The target was a cupin type-2 domain-containing protein from Bacteroidota.

Target sequence: MNFKDIHTNEKDLETKILFTPNDGKAIAIRLANQAILKEHITTVPAFLICISGETLYEDEQGKSILLKNGDFTSIEPNVKHWLKAISESHLLLLK

Starting nanobody, numbered sequentially along the chain: DVQLQASGGGSVQAGGSLRLSCVASQNISRFISMGWYRQVPGSQRERVALIFSGYLNYAGSVEGRFTISRDNAKNSIYLQMNNLKPEDSAVYYCRAFNGNQYWGQGTQVTVSS

Predicted starting complex, target first:
Amino acid sequence: MNFKDIHTNEKDLETKILFTPNDGKAIAIRLANQAILKEHITTVPAFLICISGETLYEDEQGKSILLKNGDFTSIEPNVKHWLKAISESHLLLLK
Amino acid sequence: DVQLQASGGGSVQAGGSLRLSCVASQNISRFISMGWYRQVPGSQRERVALIFSGYLNYAGSVEGRFTISRDNAKNSIYLQMNNLKPEDSAVYYCRAFNGNQYWGQGTQVTVSS
């Protein structure tokens, strides 16, 4: 899902709540080209946003997303997931 | 349109081996991620083994026993399953991803104690 696709575009100002963090943390992530974040879990719900680049997100339950500029996904707690940067990527993690 | 044809399932005694095959209708080099998932009725589908961008990814429960491989000339991937256990019994699905997901019909693996 992409930030460009969540609004109706019927008003000059539209807002939508995408995620309410449990811990109130925003974490900047940089992945070098071809870098792998090996499989792990989070114990709380998280929200991952691709700012730039291309990153594959996959989880052990069959969810796969190629995250590009403006793409986002939720991260299910206690589900193993991993990342692969297809190109150098900058991401924002909210938790 | 992408079609995946999985085969090689069957019944085997514990400790035995099976080799699964999955043939794609398109050149498999176009997929970012390919591999195998399995499902027992009433449970969530779980990852078994994946190939993505030259990296091999295995579930911990199968590491050292299962080997995923690829043959680009035959548009195929394989899962060699050795030292099979009753808990490996499931329907095994071949899956490919290129931004869209494609699933095969599945092949049953049954391991008796």

All structures and effects described here came from a prediction model, and no binding was measured.

## Variant 1

Mutating the nanobody with Phe52Ile/Arg95Phe sharply reduced predicted binding and left no reliable pose. Phe52 in CDR2 had rested against target Leu56, Trp82 and Lys84. Arg95 in CDR3 had formed a salt bridge with target Glu58 and hydrogen bonds with Ser64 and the Gly62 backbone. Phenylalanine cannot supply those polar interactions, a plausible cause, although Ile52 may also have contributed.

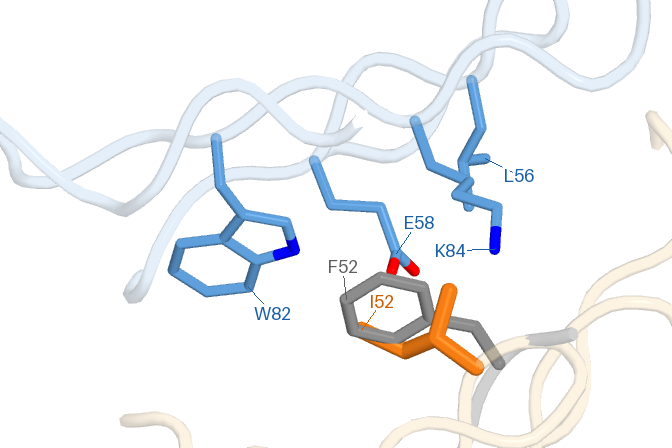
Phe52Ile overlaid on the earlier pose near target Leu56, Glu58, Trp82 and Lys84, with the old side chain gray, the new one orange and target residues blue. Throughout, dashed lines are the polar contacts of just the one model drawn; the description keeps to bonds found in a majority of the models.

## Variant 2

Tyr55Asp was predicted to be harmless but brought no gain. This CDR2 position kept its contact with target Ile36, and the carboxylate added a salt bridge to target Lys84. The cost of desolvating the charges may have offset the new attraction. The starting design remained the baseline.

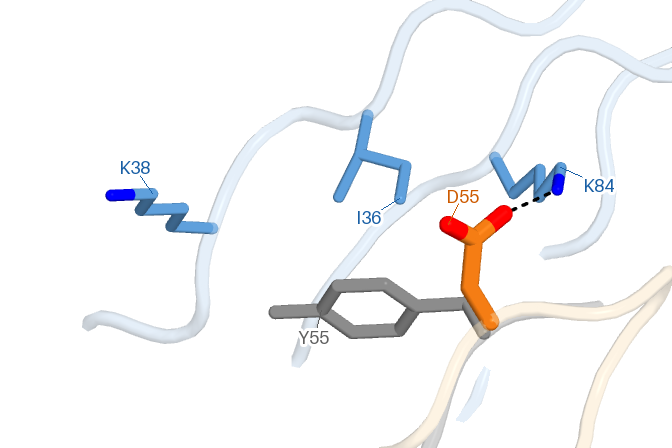
Tyr55Asp with target Ile36, Lys38 and Lys84.

## Variant 3

With Tyr58Phe/Phe97Leu, predicted affinity fell steeply, and the complex could not be modelled with confidence. Tyr58 in CDR2 had only grazed target Glu39, whereas Phe97 in CDR3 had lain across target Leu56, Ser64, Ile65 and Leu66. Losing that broad ring over a largely nonpolar patch seemed the likelier cause.

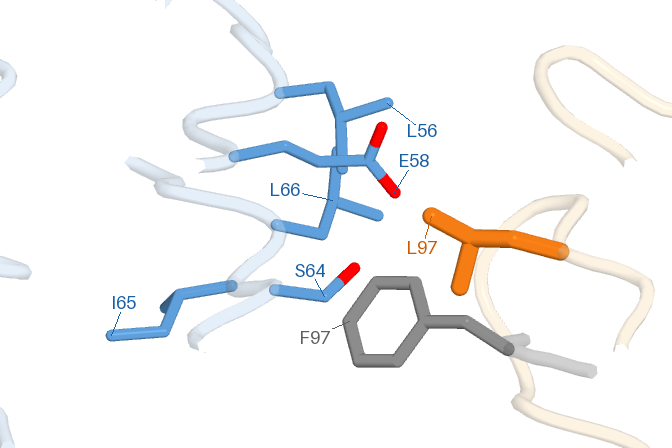
Phe97Leu with target Leu56, Glu58, Ser64, Ile65 and Leu66.

## Variant 4

Leu50Gln/Asn57Val ranked far lower, with no dependable binding mode. Both original CDR2 residues had leaned on target Trp82. Glutamine made one neighbor of the indole polar and valine made the other β-branched, and either could have spoiled the fit.

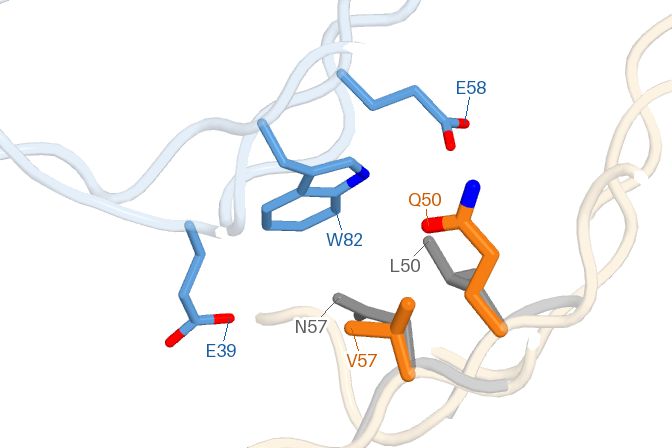
Leu50Gln/Asn57Val overlaid on the earlier pose near target Glu39, Glu58 and Trp82.

## Variant 5

Leu56Ile left predicted binding essentially unchanged. Neither side chain at this CDR2 position touched the target consistently, so exchanging the isomers probably mattered little. The mutation was not kept.

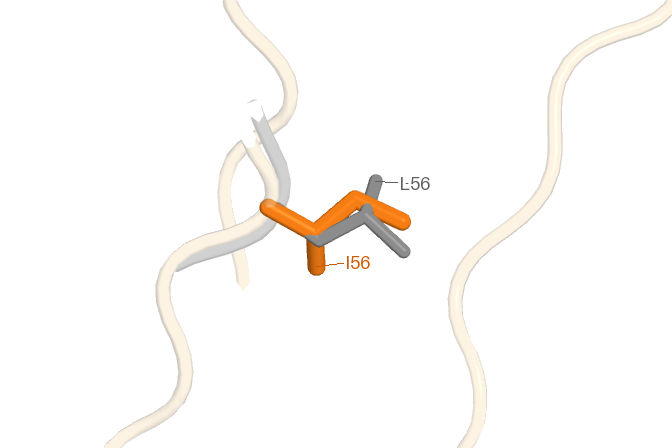
The nanobody's Leu56Ile, with no target residue near enough to draw.

## Variant 6

Phe52Leu/Ser53Glu/Asn57Leu underperformed badly in silico and gave no trustworthy pose. In the baseline, Phe52 and Asn57 both touched target Trp82, and Ser53 made a backbone hydrogen bond with target Lys84. Glutamate could in principle keep a backbone bond, so the contacts did not single out a cause among these CDR2 mutations.

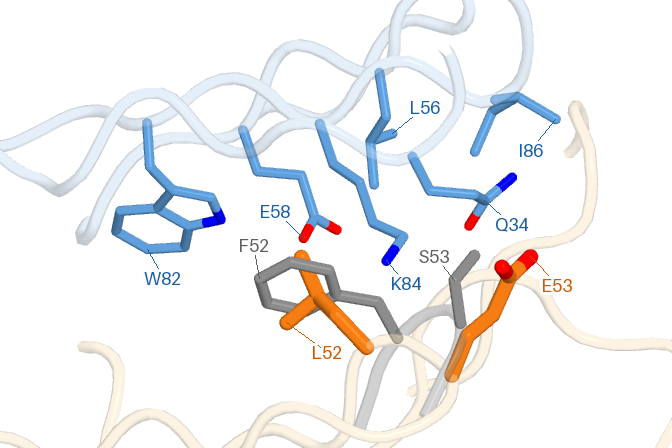
Phe52Leu/Ser53Glu with target Gln34, Leu56, Glu58, Trp82, Lys84 and Ile86.

## Variant 7

Ser33Asn/Tyr55Phe/Arg95Thr was predicted to be very harmful, leaving the nanobody's placement uncertain. Ser33 in CDR1 and Arg95 had both engaged target Glu58. Threonine is uncharged and probably too short to replace arginine, while asparagine may have crowded the serine site. Phe55 retained a ring that could meet target Ile36, making it a less obvious suspect.

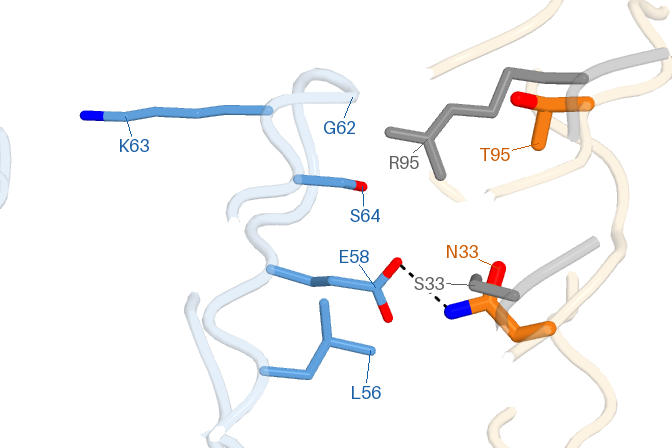
Arg95Thr/Ser33Asn with target Leu56, Glu58, Gly62, Lys63 and Ser64.

## Variant 8

Ser33Arg alone caused a large fall in predicted affinity, and no convincing pose emerged. The serine had been hydrogen-bonded to target Glu58, so a positive charge might have seemed complementary. Arginine is much bulkier, however, and the nanobody's Arg95 already paired with that carboxylate. The site probably lacked room for it.

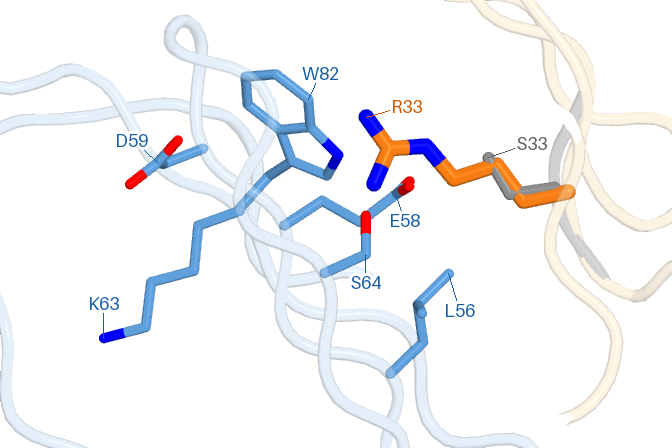
Ser33Arg overlaid on the earlier pose near target Leu56, Glu58, Asp59, Lys63, Ser64 and Trp82.

## Variant 9

Ile32Asp/Phe52Tyr/Arg95Tyr ranked far below the baseline and could not be placed reliably. Ile32 in CDR1 had touched target Leu56 and Leu66, poor partners for a carboxylate. The tyrosines added a hydroxyl near target Trp82 and removed the positive charge beside target Glu58. Any of these changes could have contributed.

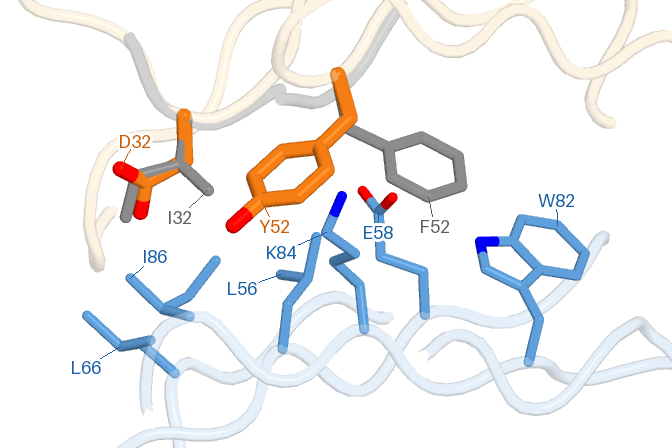
Phe52Tyr/Ile32Asp overlaid on the earlier pose near target Leu56, Glu58, Leu66, Trp82, Lys84 and Ile86.

## Variant 10

Gln101Gly improved predicted binding and became the baseline. The CDR3 glutamine had only brushed target Gly62 and Ser64, and glycine made no lasting contact. Elsewhere, framework Tyr37 gained a hydrogen bond to the backbone of target Asp59, while Asn57 lost contact with target Trp82 and Arg95 lost its salt bridge to target Glu58. Glycine may have let the loop settle differently, but the contacts did not clearly explain the gain.

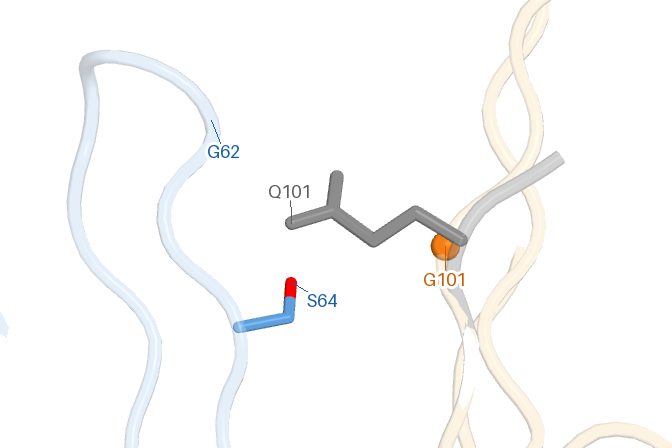
Gln101Gly with target Gly62 and Ser64.

## Variant 11

Phe52Leu/Arg95Lys outperformed the new baseline in silico, and both mutations were carried forward. Lysine preserved the hydrogen bonds to target Ser64 and the Gly62 backbone, consistent with a need for a long, positively charged donor. Leu52 still touched target Leu56 and Lys84 but no longer Trp82. Asn57 regained its contact with that tryptophan, and Tyr37 lost its new hydrogen bond. Neither mutation could be credited separately.

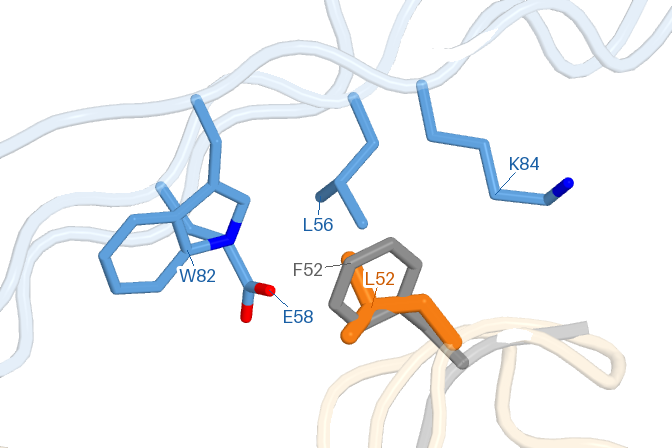
Phe52Leu with target Leu56, Glu58, Trp82 and Lys84.

## Variant 12

Predicted affinity rose again with Ile32Tyr/Ser53Gly/Tyr55Asp, which became the baseline. Tyr32 kept contact with target Leu66 and reached Ile86 in place of Leu56. Ser53 had by now only skimmed target Gln34 and Lys84, so glycine sacrificed little, and neighboring Leu52 gained a backbone hydrogen bond with Lys84. Asp55 again touched target Ile36 and paired with Lys84. Since Tyr55Asp alone had been neutral in the starting design, the gain probably involved the other mutations or their combination.

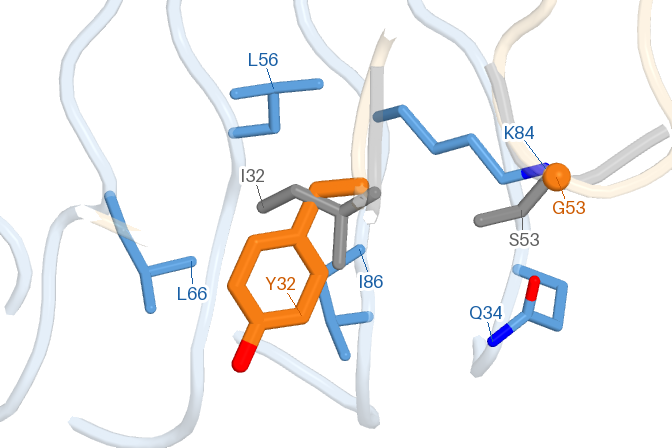
Ile32Tyr/Ser53Gly with target Gln34, Leu56, Leu66, Lys84 and Ile86.

## Variant 13

The reversion Lys95Arg ranked about level with the baseline. Arginine made the same hydrogen bonds to target Ser64 and the Gly62 backbone, suggesting that either basic residue could serve here. Lysine was retained.

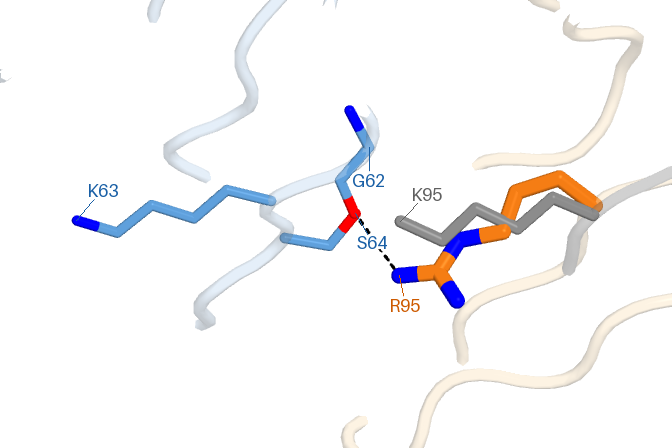
Lys95Arg with target Gly62, Lys63 and Ser64.

## Variant 14

Leu52Phe/Gly53Gln/Phe97Tyr reduced predicted binding and was not kept. Phe52 spread over target Leu56, Glu58, Trp82, Leu83 and Lys84, while the backbone hydrogen bond with Lys84 passed to Gln53, which also touched target Ile86. Tyr97 exchanged packing against target Leu66 for a hydrogen bond to its backbone, and Tyr32 reached target Leu56. These richer contacts did not explain the decline, though the added bulk may have strained the fit.

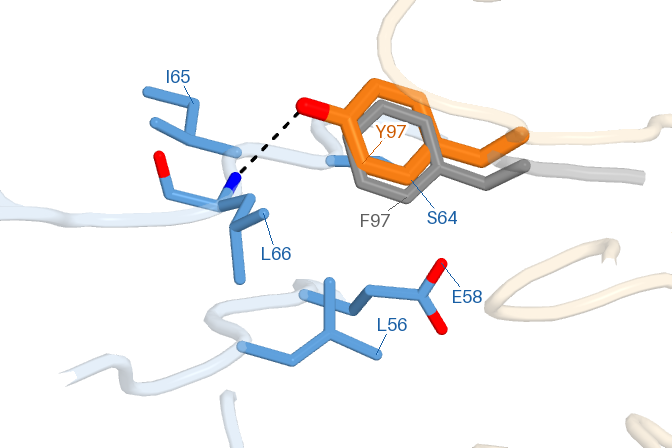
Phe97Tyr with target Leu56, Glu58, Ser64, Ile65 and Leu66.

## Variant 15

For Gly53Asn/Lys95Arg/Phe97Leu, predicted affinity dropped sharply and the pose became unreliable. Lys95Arg alone had been neutral, which pointed to the other mutations. As in variant 3, leucine may have covered the patch around target Leu56 and Leu66 poorly. Asparagine could also have constrained the backbone near target Lys84.

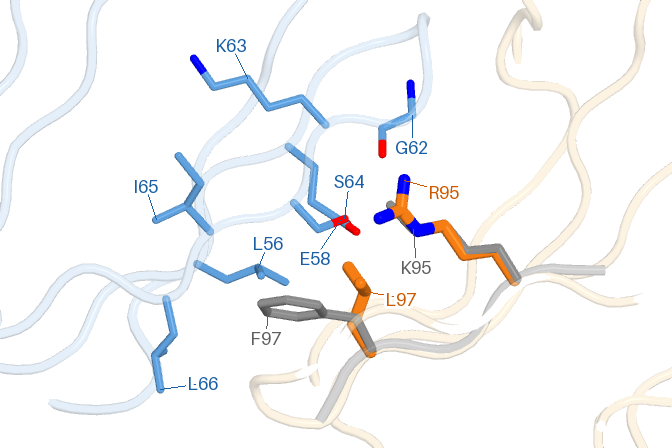
Lys95Arg/Phe97Leu overlaid on the earlier pose near target Leu56, Glu58, Gly62, Lys63, Ser64, Ile65 and Leu66.

## Variant 16

Tyr32Val/Lys95Leu was predicted to be strongly harmful, with no credible pose. Valine probably lacked tyrosine's reach toward target Leu66 and Ile86, and a leucine side chain could not hydrogen-bond to target Gly62 or Ser64. Every variant lacking a basic residue at position 95 had fared similarly, although each carried other mutations.

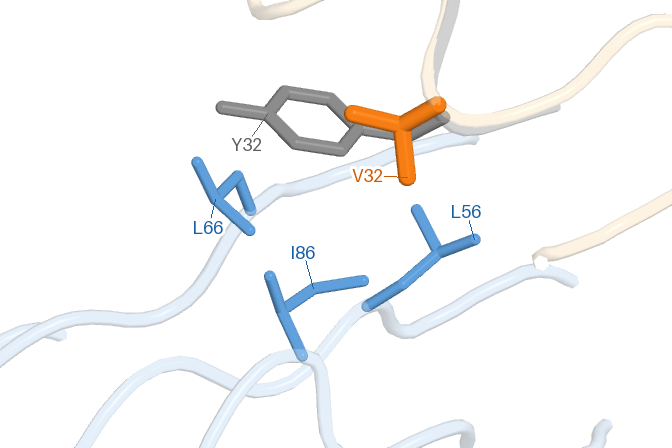
Tyr32Val overlaid on the earlier pose near target Leu56, Leu66 and Ile86.

## Variant 17

Asp55Leu/Asn57Asp ranked much lower and yielded no well-defined complex. Leucine gave up the salt bridge to target Lys84, but the earlier Tyr55 had managed without it. Placing a charge where Asn57 had met target Trp82 was therefore perhaps the greater problem.

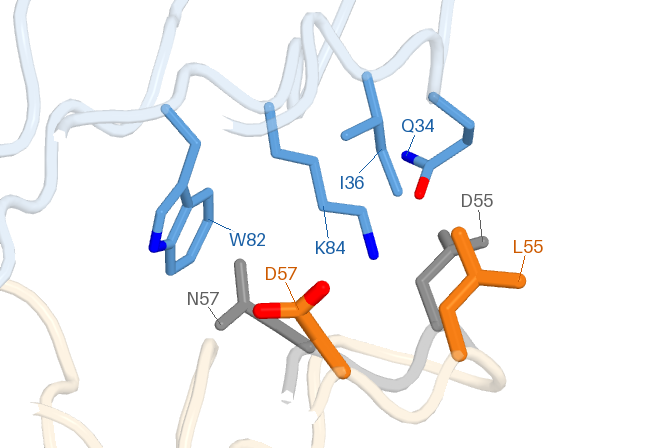
Asp55Leu/Asn57Asp with target Gln34, Ile36, Trp82 and Lys84.

## Variant 18

Ser33Asn/Leu50Ile greatly reduced predicted binding. Asn33 still hydrogen-bonded to target Glu58, and Ile50 still touched target Trp82. Leu52 gained packing against target Lys84, while Asn57 lost contact with Trp82. Such modest shifts did not account for so large a fall, though both sites may have been sensitive to side-chain shape.

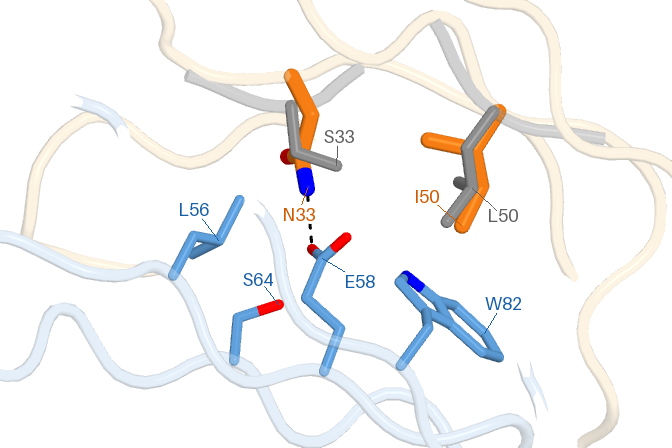
Ser33Asn/Leu50Ile with target Leu56, Glu58, Ser64 and Trp82.

## The final design

Variant 12 was the best overall. It carried Ile32Tyr/Phe52Leu/Ser53Gly/Tyr55Asp/Arg95Lys/Gln101Gly, ranked far above the starting design in silico and had a confidently predicted interface.

Final sequence: DVQLQASGGGSVQAGGSLRLSCVASQNISRFYSMGWYRQVPGSQRERVALILGGDLNYAGSVEGRFTISRDNAKNSIYLQMNNLKPEDSAVYYCKAFNGNGYWGQGTQVTVSS

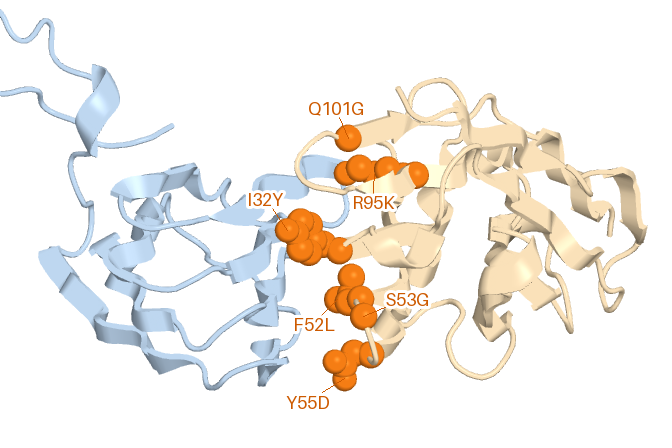
The final complex, with the target pale blue, the nanobody pale orange and side chains that differ from the start as orange spheres.

## What the target wanted

The predictions favored nonpolar cover for the target's exposed strands, supported by well-placed polar groups. On the nanobody, this meant Phe97 over target Leu56 and Leu66, a sizeable side chain such as Tyr32 against target Leu66 and Ile86, and Leu50 with Asn57 beside target Trp82. The preferred polar partners were a small Ser33 for target Glu58 and lysine or arginine at 95 for target Gly62 and Ser64. Near target Lys84, the best combination was Leu52, Gly53 and Asp55, and glycine was favored over glutamine at 101.

The framework also contributed, although it was never varied. Arg47 formed a salt bridge with target Glu39 and a backbone hydrogen bond with Glu60, while Tyr37, Gln44 and Trp103 lay along the target's Glu60 to Gly62 stretch.

The predictions disfavored enlarging Ser33, removing the basic residue at 95, shrinking Phe97, putting aspartate or valine at 32, and replacing Leu50 or Asn57. Only Ser33Arg was shown to be harmful in isolation, so the other cautions were inferences from combined mutations. Extra contacts alone did not guarantee better predicted binding.